# Side-chain chemistry at a minibinder interface with an Enterococcus Suppressor of fused-like protein

A surface that mixes exposed aromatic rings with amides and charged groups poses a double problem: a binder must cover the nonpolar patches without stripping water from polar groups it cannot satisfy. The site considered here, on a Suppressor of fused-like domain-containing protein from Enterococcus, is such a surface, and its partner is a 90-residue helical minibinder. All structures and binding effects described here are computed, and none is measured.

Target sequence: MNQLSARMTIQKYLQERQIVFFDYLNHENRCLVVNLQGFENCPANRLEASFCFYSKCVEVRVYYTQFASNWLKNKKDDLSRIYRLLNYLNATIWLPINDGRQESIYPKSYFYTPRFILTEDETYDLCCEALIDYDVFEMAPLATLDYFTAVIPEYLNEVSIPIFFTLLDKITVDEAIQMIEQKKSSLF

Starting binder: MKISEVLELLEEQFEKELARIEELFSRDPRRKRLARRATSLVRRAYYREISDEEFERALNKLKEKDPEVWWNGFMAHAFKGVAEKLERFQ

Modelled complex:
Amino acid sequence: MNQLSARMTIQKYLQERQIVFFDYLNHENRCLVVNLQGFENCPANRLEASFCFYSKCVEVRVYYTQFASNWLKNKKDDLSRIYRLLNYLNATIWLPINDGRQESIYPKSYFYTPRFILTEDETYDLCCEALIDYDVFEMAPLATLDYFTAVIPEYLNEVSIPIFFTLLDKITVDEAIQMIEQKKSSLF
Amino acid sequence: MKISEVLELLEEQFEKELARIEELFSRDPRRKRLARRATSLVRRAYYREISDEEFERALNKLKEKDPEVWWNGFMAHAFKGVAEKLERFQ
């Protein structure tokens, strides 16, 4: 599969599911930018995503809104608290989490372990990020897109409050971890 | 930090974003005019001078004229949603 075929497949998927997006065809890195609505625990009840197409892969990011970025730029303080929380999230992402409706969200996938990151550049993006090789994408395109447009966003929604209360200094990192632990399903 | 201080910071960032949107399209007088219409609508919704329904209806008229201007207005409306969420935490 090549870049153009992958882009067309992703656009068709978004259109068929009535997911709001904008195609920046006139930009150097040719991104699809996506709005994912209905995530009540997230700022503004939404998440953002981007699909940025390179020669051999597409980079996917699923973001919290720009609020986290603007907040972190203005704090300029010790980020170690946030990195400790992100390390916990990365270490435990594969474990199921309950959404409070007797359902579990299983963020483990066949092909992907996306990473929670905070970029320390001009944007300070707080997101889950992965690189998707086009040949791997071709093996399971629907499952890949369901994972990044539904499963990962639902997980981000379930951990949103602990993350943002930590950012706002309303709770400690240990308290945030405890809140997330209470939502995790027992696997053993 | 107090939620009132977070809300003040949010409002500052909101106004900076509206200014960024107007500058983004400033080289084309037609697009600049459309961007000012979009940021005016977003600001009026943020300060609750119009309802979200009135905002969406008015903004969607811009979608046919300039989809990129529409997208920037649609995304900037998220600042109101953040403000409402923060107010619930007071």
């Amino acid at each position: 599969m090549n870049q153009l075929s992958a882009r067309m497949t992703i656009q068709k998927y978004l259109q068929e599911r009535q997911i709001v997006f904008f195609d920046y065809l006139n930009h150097e890195n040719r991104c699809l930018v996506v709005n994912l609505q209905g995530f009540e625990n997230c700022p503004a009840n939404r998440l953002e995503a981007s699909f940025c197409f390179y020669s051999k892969c597409v980079e996917v990011r699923v973001y919290y809104t720009q609020f986290a970025s603007n907040w972190l730029k203005n704090k300029k303080d010790d980020l170690s608290r946030i990195y400790r929380l992100l390390n916990y999230l990365n270490a435990t992402i594969w474990l199921p989490i309950n959404d409070g409706r007797q359902e579990s969200i299983y963020p483990k996938s066949y092909f992907y372990t996306p990473r929670f990151i905070l970029t320390e550049d001009e944007t300070y993006d707080l997101c889950c990020e992965a690189l998707i090789d086009y040949d791997v994408f071709e093996m399971a395109p629907l499952a890949t897109l369901d994972y990044f447009t539904a499963v990962i966003p639902e997980y981000l929604n379930e951990v949103s409050i602990p993350i943002f209360f930590t950012l706002l200094d309303k709770i400690t990192v240990d308290e945030a971890i405890q809140m997330i632990e209470q939502k995790k399903s027992s696997l053993f | 930090m107090k939620i009132s201080e977070v809300l003040e910071l949010l409002e500052e960032q909101f106004e900076k974003e509206l200014a960024r949107i107007e500058e983004l399209f400033s080289r084309d007088p037609r697009r600049k005019r459309l961007a000012r219409r979009a940021t005016s609508l977003v600001r009026r919704a943020y300060y609750r001078e119009i309802s979200d329904e009135e905002f969406e209806r008015a903004l969607n008229k811009l979608k046919e004229k300039d989809p990129e201007v529409w997208w920037n207005g649609f995304m900037a409306h998220a600042f109101k949603g953040v403000a409402e969420k923060l107010e619930r935490f007071q």

Binder helix 4 lies across the target's strands and an adjoining loop and reaches the target's helices, where binder helix 1 also rests. Each round tests a variant of the current lead, and its replacements are carried forward only if predicted binding improves.

## The target's strands and helical patch

The first round makes E68S+V82K in helix 4. Binder Glu68 lies against target Phe22 and Tyr24, and binder Val82 against target Pro43 and Phe67. This variant's predicted binding is much weaker than that of the starting design. It has no dependable bound arrangement. Burying lysine in a nonpolar site is a plausible cause, but the two replacements are not separated.

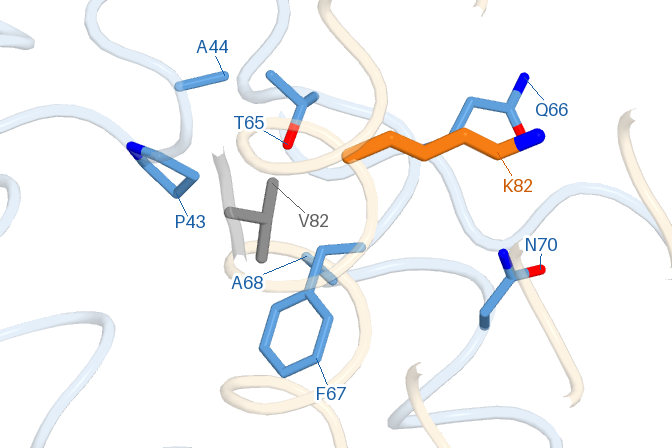
V82K, overlaid on the earlier design's pose, is shown near target Pro43 and Phe67, with the old side chain gray, the new one orange and target residues blue. Here and below, any dashes link polar atoms that lie close in one sampled model; some don't hold up in repeat predictions, and the text doesn't count them.

W71E replaces binder Trp71, whose indole spreads over target Val20, Phe21, Phe22, Tyr24, Val33 and Val34. Binding under W71E is predicted to be severely impaired. The binder cannot be placed with confidence, probably because a carboxylate is costly to desolvate and covers little of this hydrophobic patch.

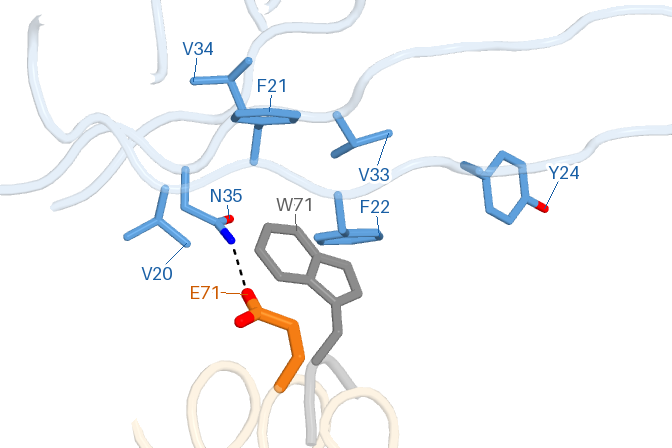
W71E is shown with target Phe21, Phe22, Tyr24 and Val33.

In helix 1, L9K changes binder Leu9, which rests on the target's own Trp71. The replacement leaves the design a far weaker predicted binder. No reliable complex emerges, suggesting that a flexible, charged chain substitutes poorly for leucine against the indole.

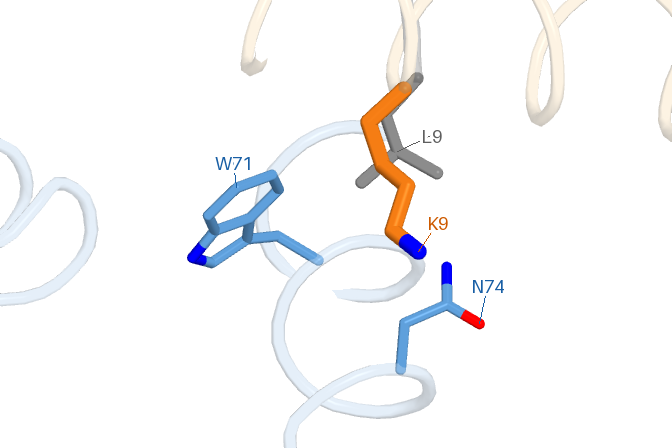
L9K is shown beside target Trp71 and Asn74.

F74Q+L86I alters two sites on helix 4. Binder Phe74 touches target Val20 and Asn35 and hydrogen-bonds through its backbone to target Arg46, while binder Leu86 meets target Phe67. Compared with the current lead, the pair produces much looser computed binding. The binding mode is unresolved. Loss of the aromatic ring and the lower helix propensity of isoleucine could each contribute.

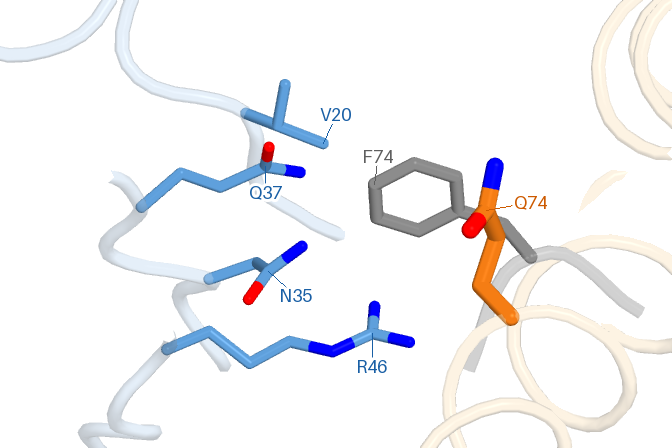
F74Q is shown with target Val20, Asn35, Gln37 and Arg46.

I3E changes binder Ile3, which only grazes target Lys170 from the start of helix 1. The variant shows much poorer predicted binding. Glu3 finds no lasting partner, despite the nearby positive charge, and binder Val6 loses target Phe67. These small changes do not explain so large an effect.

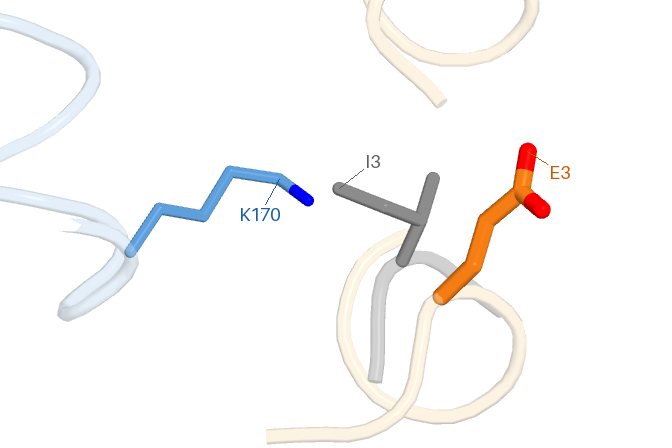
I3E is shown near target Lys170.

W71L puts leucine in place of binder Trp71, on the patch around target Phe22 and Val33. Binding of this variant is modelled as much weaker than that of the current lead. Its placement on the target is uncertain. Taken with W71E, this suggests that the patch needs the breadth of an aromatic ring as well as hydrophobicity.

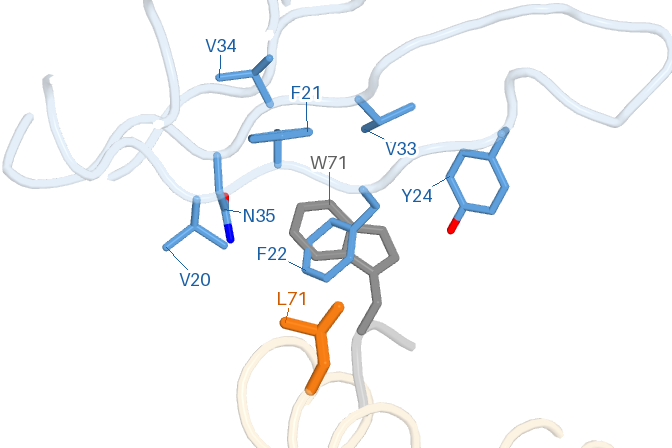
W71L is shown with target Phe21, Phe22, Tyr24 and Val33.

## Helix 1 beside target Asn70

Q13N removes one methylene from binder Gln13, which lies against target Asn70. Predicted binding under Q13N is improved, and the variant becomes the current lead. Asn13 touches the same residue, so the contacts do not explain the gain. A shorter amide may lose less conformational freedom on binding.

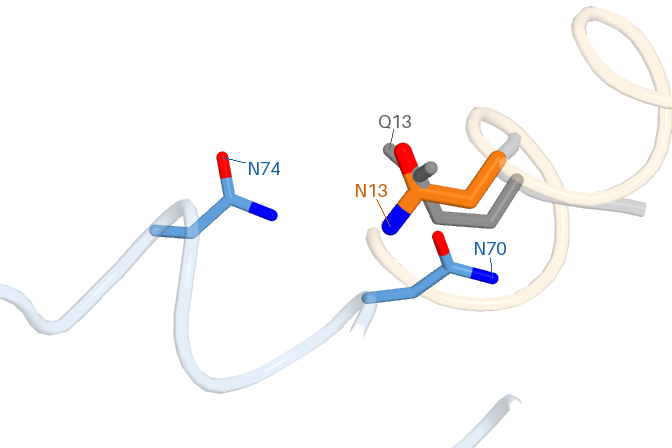
Q13N is shown with target Asn70 and Asn74.

N13V exchanges that new asparagine, next to target Asn70, for a branched hydrocarbon. This leaves the design a much weaker binder in the prediction. Val13 still reaches Asn70, but binder Val6 parts from target Phe67, and binder Leu9 from target Asn74. An amide at position 13 may help seat helix 1 along this polar edge.

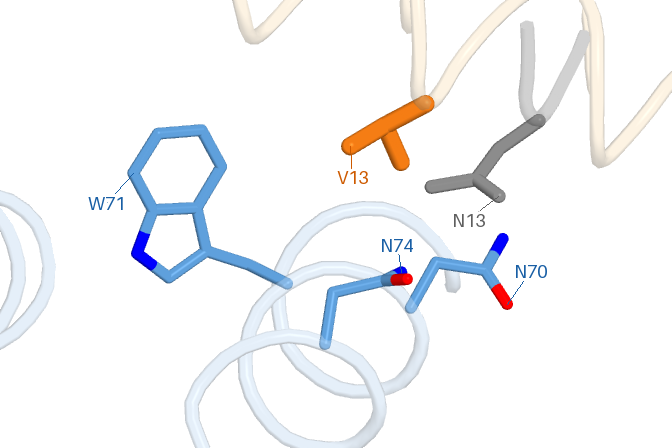
N13V is shown with target Asn70, Trp71 and Asn74.

## Helix 4 along the target's strands and loop

E68S+K85H changes binder Glu68, on target Phe22 and Tyr24, and binder Lys85, which hydrogen-bonds to target Asn45 and the backbone of target Glu40. Relative to the current lead, the pair produces far looser modelled binding. Ser68 keeps only Phe22, and His85 touches target Pro43 without making either hydrogen bond. The binder shifts, its Pro67 leaving target Phe22 and its Trp71 leaving target Val34. Reduced reach at either position could be responsible.

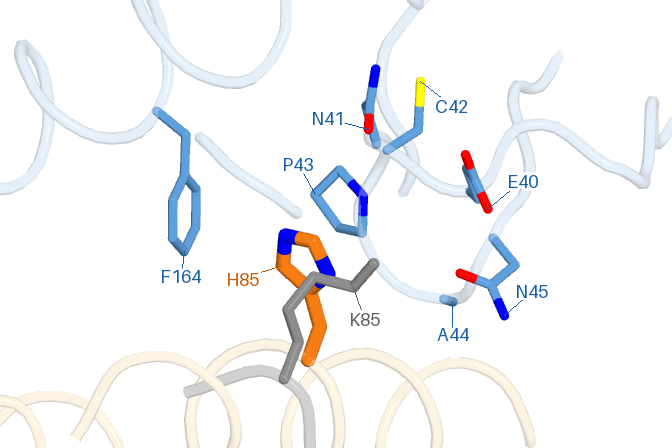
K85H is shown with target Glu40, Pro43, Asn45 and Phe164.

E68D keeps the charge of binder Glu68 but shortens the chain that lies on target Phe22 and Tyr24. The variant shows much poorer computed binding. Asp68 retains Phe22 but loses Tyr24, while binder Val6, Leu9 and Trp71 lose target Phe67, Asn74 and Val34, respectively. The length of glutamate therefore seems to matter here.

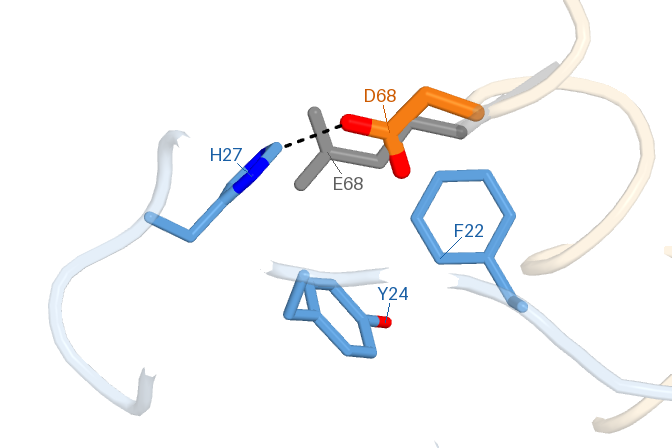
E68D is shown with target Phe22, Tyr24 and His27.

A78Y enlarges binder Ala78, which makes only glancing contact with target Ala44 and Arg46. The binding expected of this variant is far weaker than that of the current lead. No well-defined complex is obtained, probably because helix 4 passes too close to the target to accommodate a phenol ring.

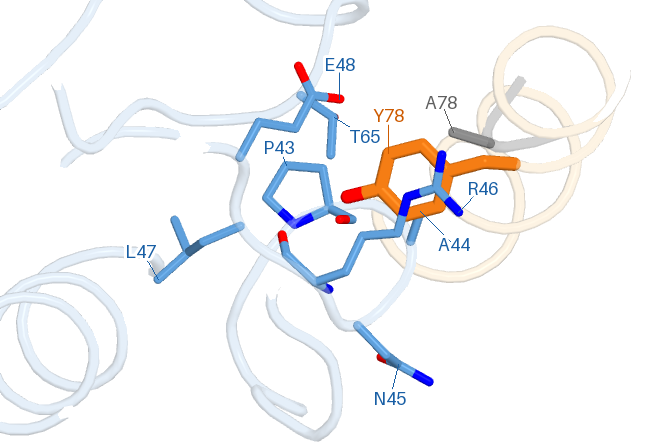
A78Y, overlaid on the earlier design's pose, is shown near target Ala44, Arg46 and Glu48.

## Both binder helices around target Phe67

V6L+E68Q lengthens binder Val6, which sits among target Phe67, Trp71 and Leu168, and neutralizes binder Glu68 beside target Phe22 and Tyr24. Binding under this pair is predicted to be greatly impaired. New contacts cannot be reliably assigned. Crowding at position 6 and loss of charge at position 68 are both possible causes.

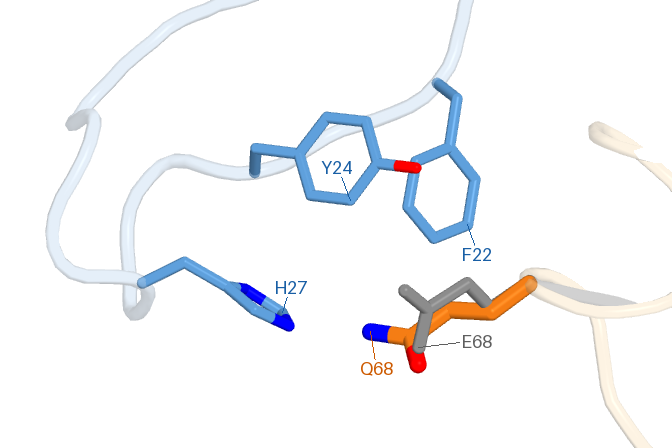
E68Q, overlaid on the earlier design's pose, is shown near target Phe22, Tyr24 and His27.

L9N+A78Y replaces binder Leu9, which touches target Trp71 and Asn74, and binder Ala78, close to target Ala44 and Arg46. The pair leaves the design a much weaker predicted binder. It settles into no dependable position. Because A78Y alone behaves similarly, this round says little about asparagine at position 9.

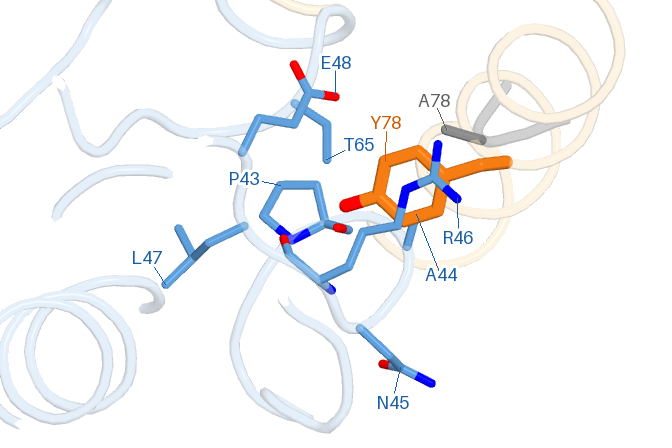
A78Y, from the double variant overlaid on the earlier design's pose, is shown near target Ala44, Arg46 and Thr65.

L86K introduces a charge at binder Leu86, which contacts target Phe67 and Leu168. Against the current lead, it produces much looser computed binding. The bound geometry is uncertain, and the cost of burying an ammonium group between nonpolar side chains is a likely reason.

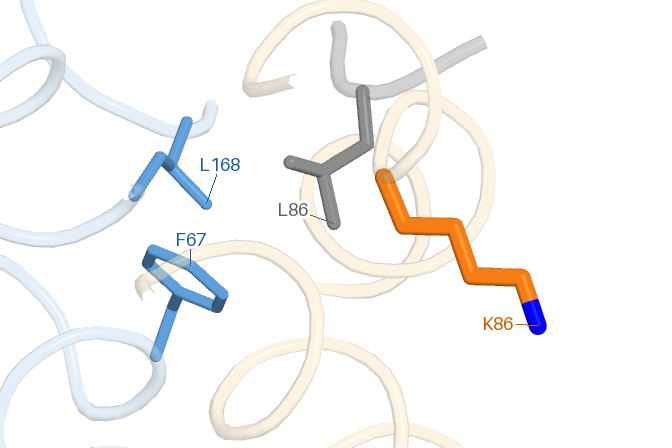
L86K, overlaid on the earlier design's pose, is shown near target Phe67 and Leu168.

V6A+K85W trims binder Val6, against target Phe67, Trp71 and Leu168, and replaces binder Lys85, the hydrogen-bond partner of target Glu40 and Asn45. The variant shows better predicted binding and becomes the current lead. Ala6 touches target Trp71 and hydrogen-bonds to it through the binder backbone. Trp85 hydrogen-bonds to the backbone of target Asn41 and covers that residue along with Cys42, Pro43, Ile161 and Phe164.

Elsewhere, binder Met1 gains a main-chain hydrogen bond with target Leu168, and binder Ala78 and Phe79 reach target Phe67. Binder Pro67, Trp71 and Leu86 give up target Phe22, Val34 and Leu168, respectively. The indole plausibly bridges the target's loop and helix while alanine lets the binder settle closer, but neither replacement is tested alone.

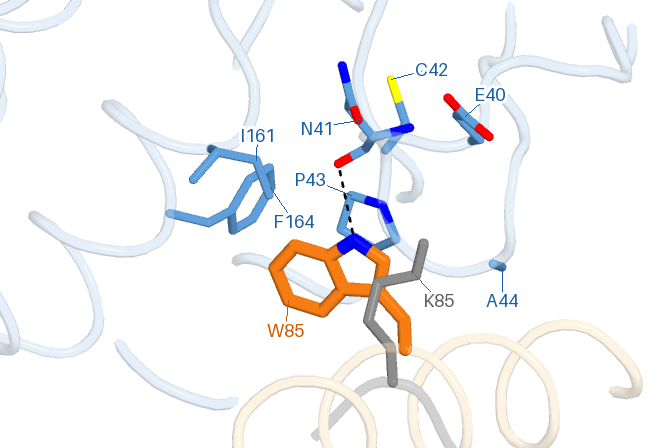
K85W is shown with target Asn41, Cys42, Pro43, Ile161 and Phe164.

## The interface as a whole

The best design overall carries V6A+Q13N+K85W. It is predicted to bind far better than the starting design, through a confidently modelled interface in which binder Asn13 also hydrogen-bonds to target Asn70.

Final binder: MKISEALELLEENFEKELARIEELFSRDPRRKRLARRATSLVRRAYYREISDEEFERALNKLKEKDPEVWWNGFMAHAFKGVAEWLERFQ

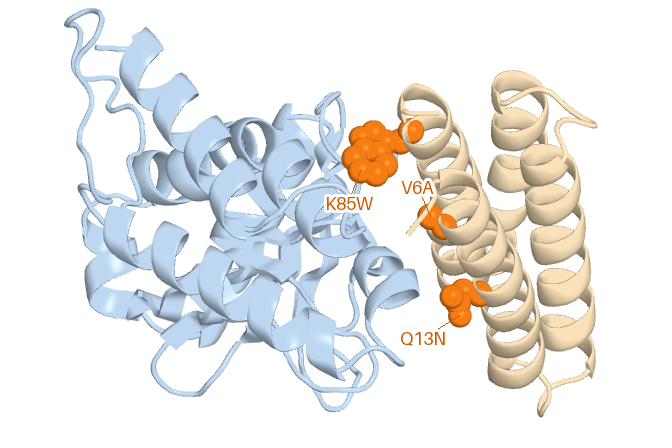
The final complex is shown with the target pale blue, the binder pale orange and the side chains that differ from the start as orange spheres.

Over the target's strands, the predictions favor a broad aromatic at binder position 71 and a full-length glutamate at 68, with Phe74 retained alongside. Around target Phe67 and Trp71 they favor nonpolar side chains at binder positions 9, 82 and 86, although 74 and 82 are changed only in pairs. They also favor isoleucine at 3, a short amide at 13 and a small residue at 78. Alanine at 6 and tryptophan at 85 are supported as a combination.

The predictions disfavor new charges on the hydrophobic contacts, smaller side chains at 68 and 71, valine at 13 and bulk at 78. They also argue against assuming that a position with little target contact, such as 3 or 78, is free to change.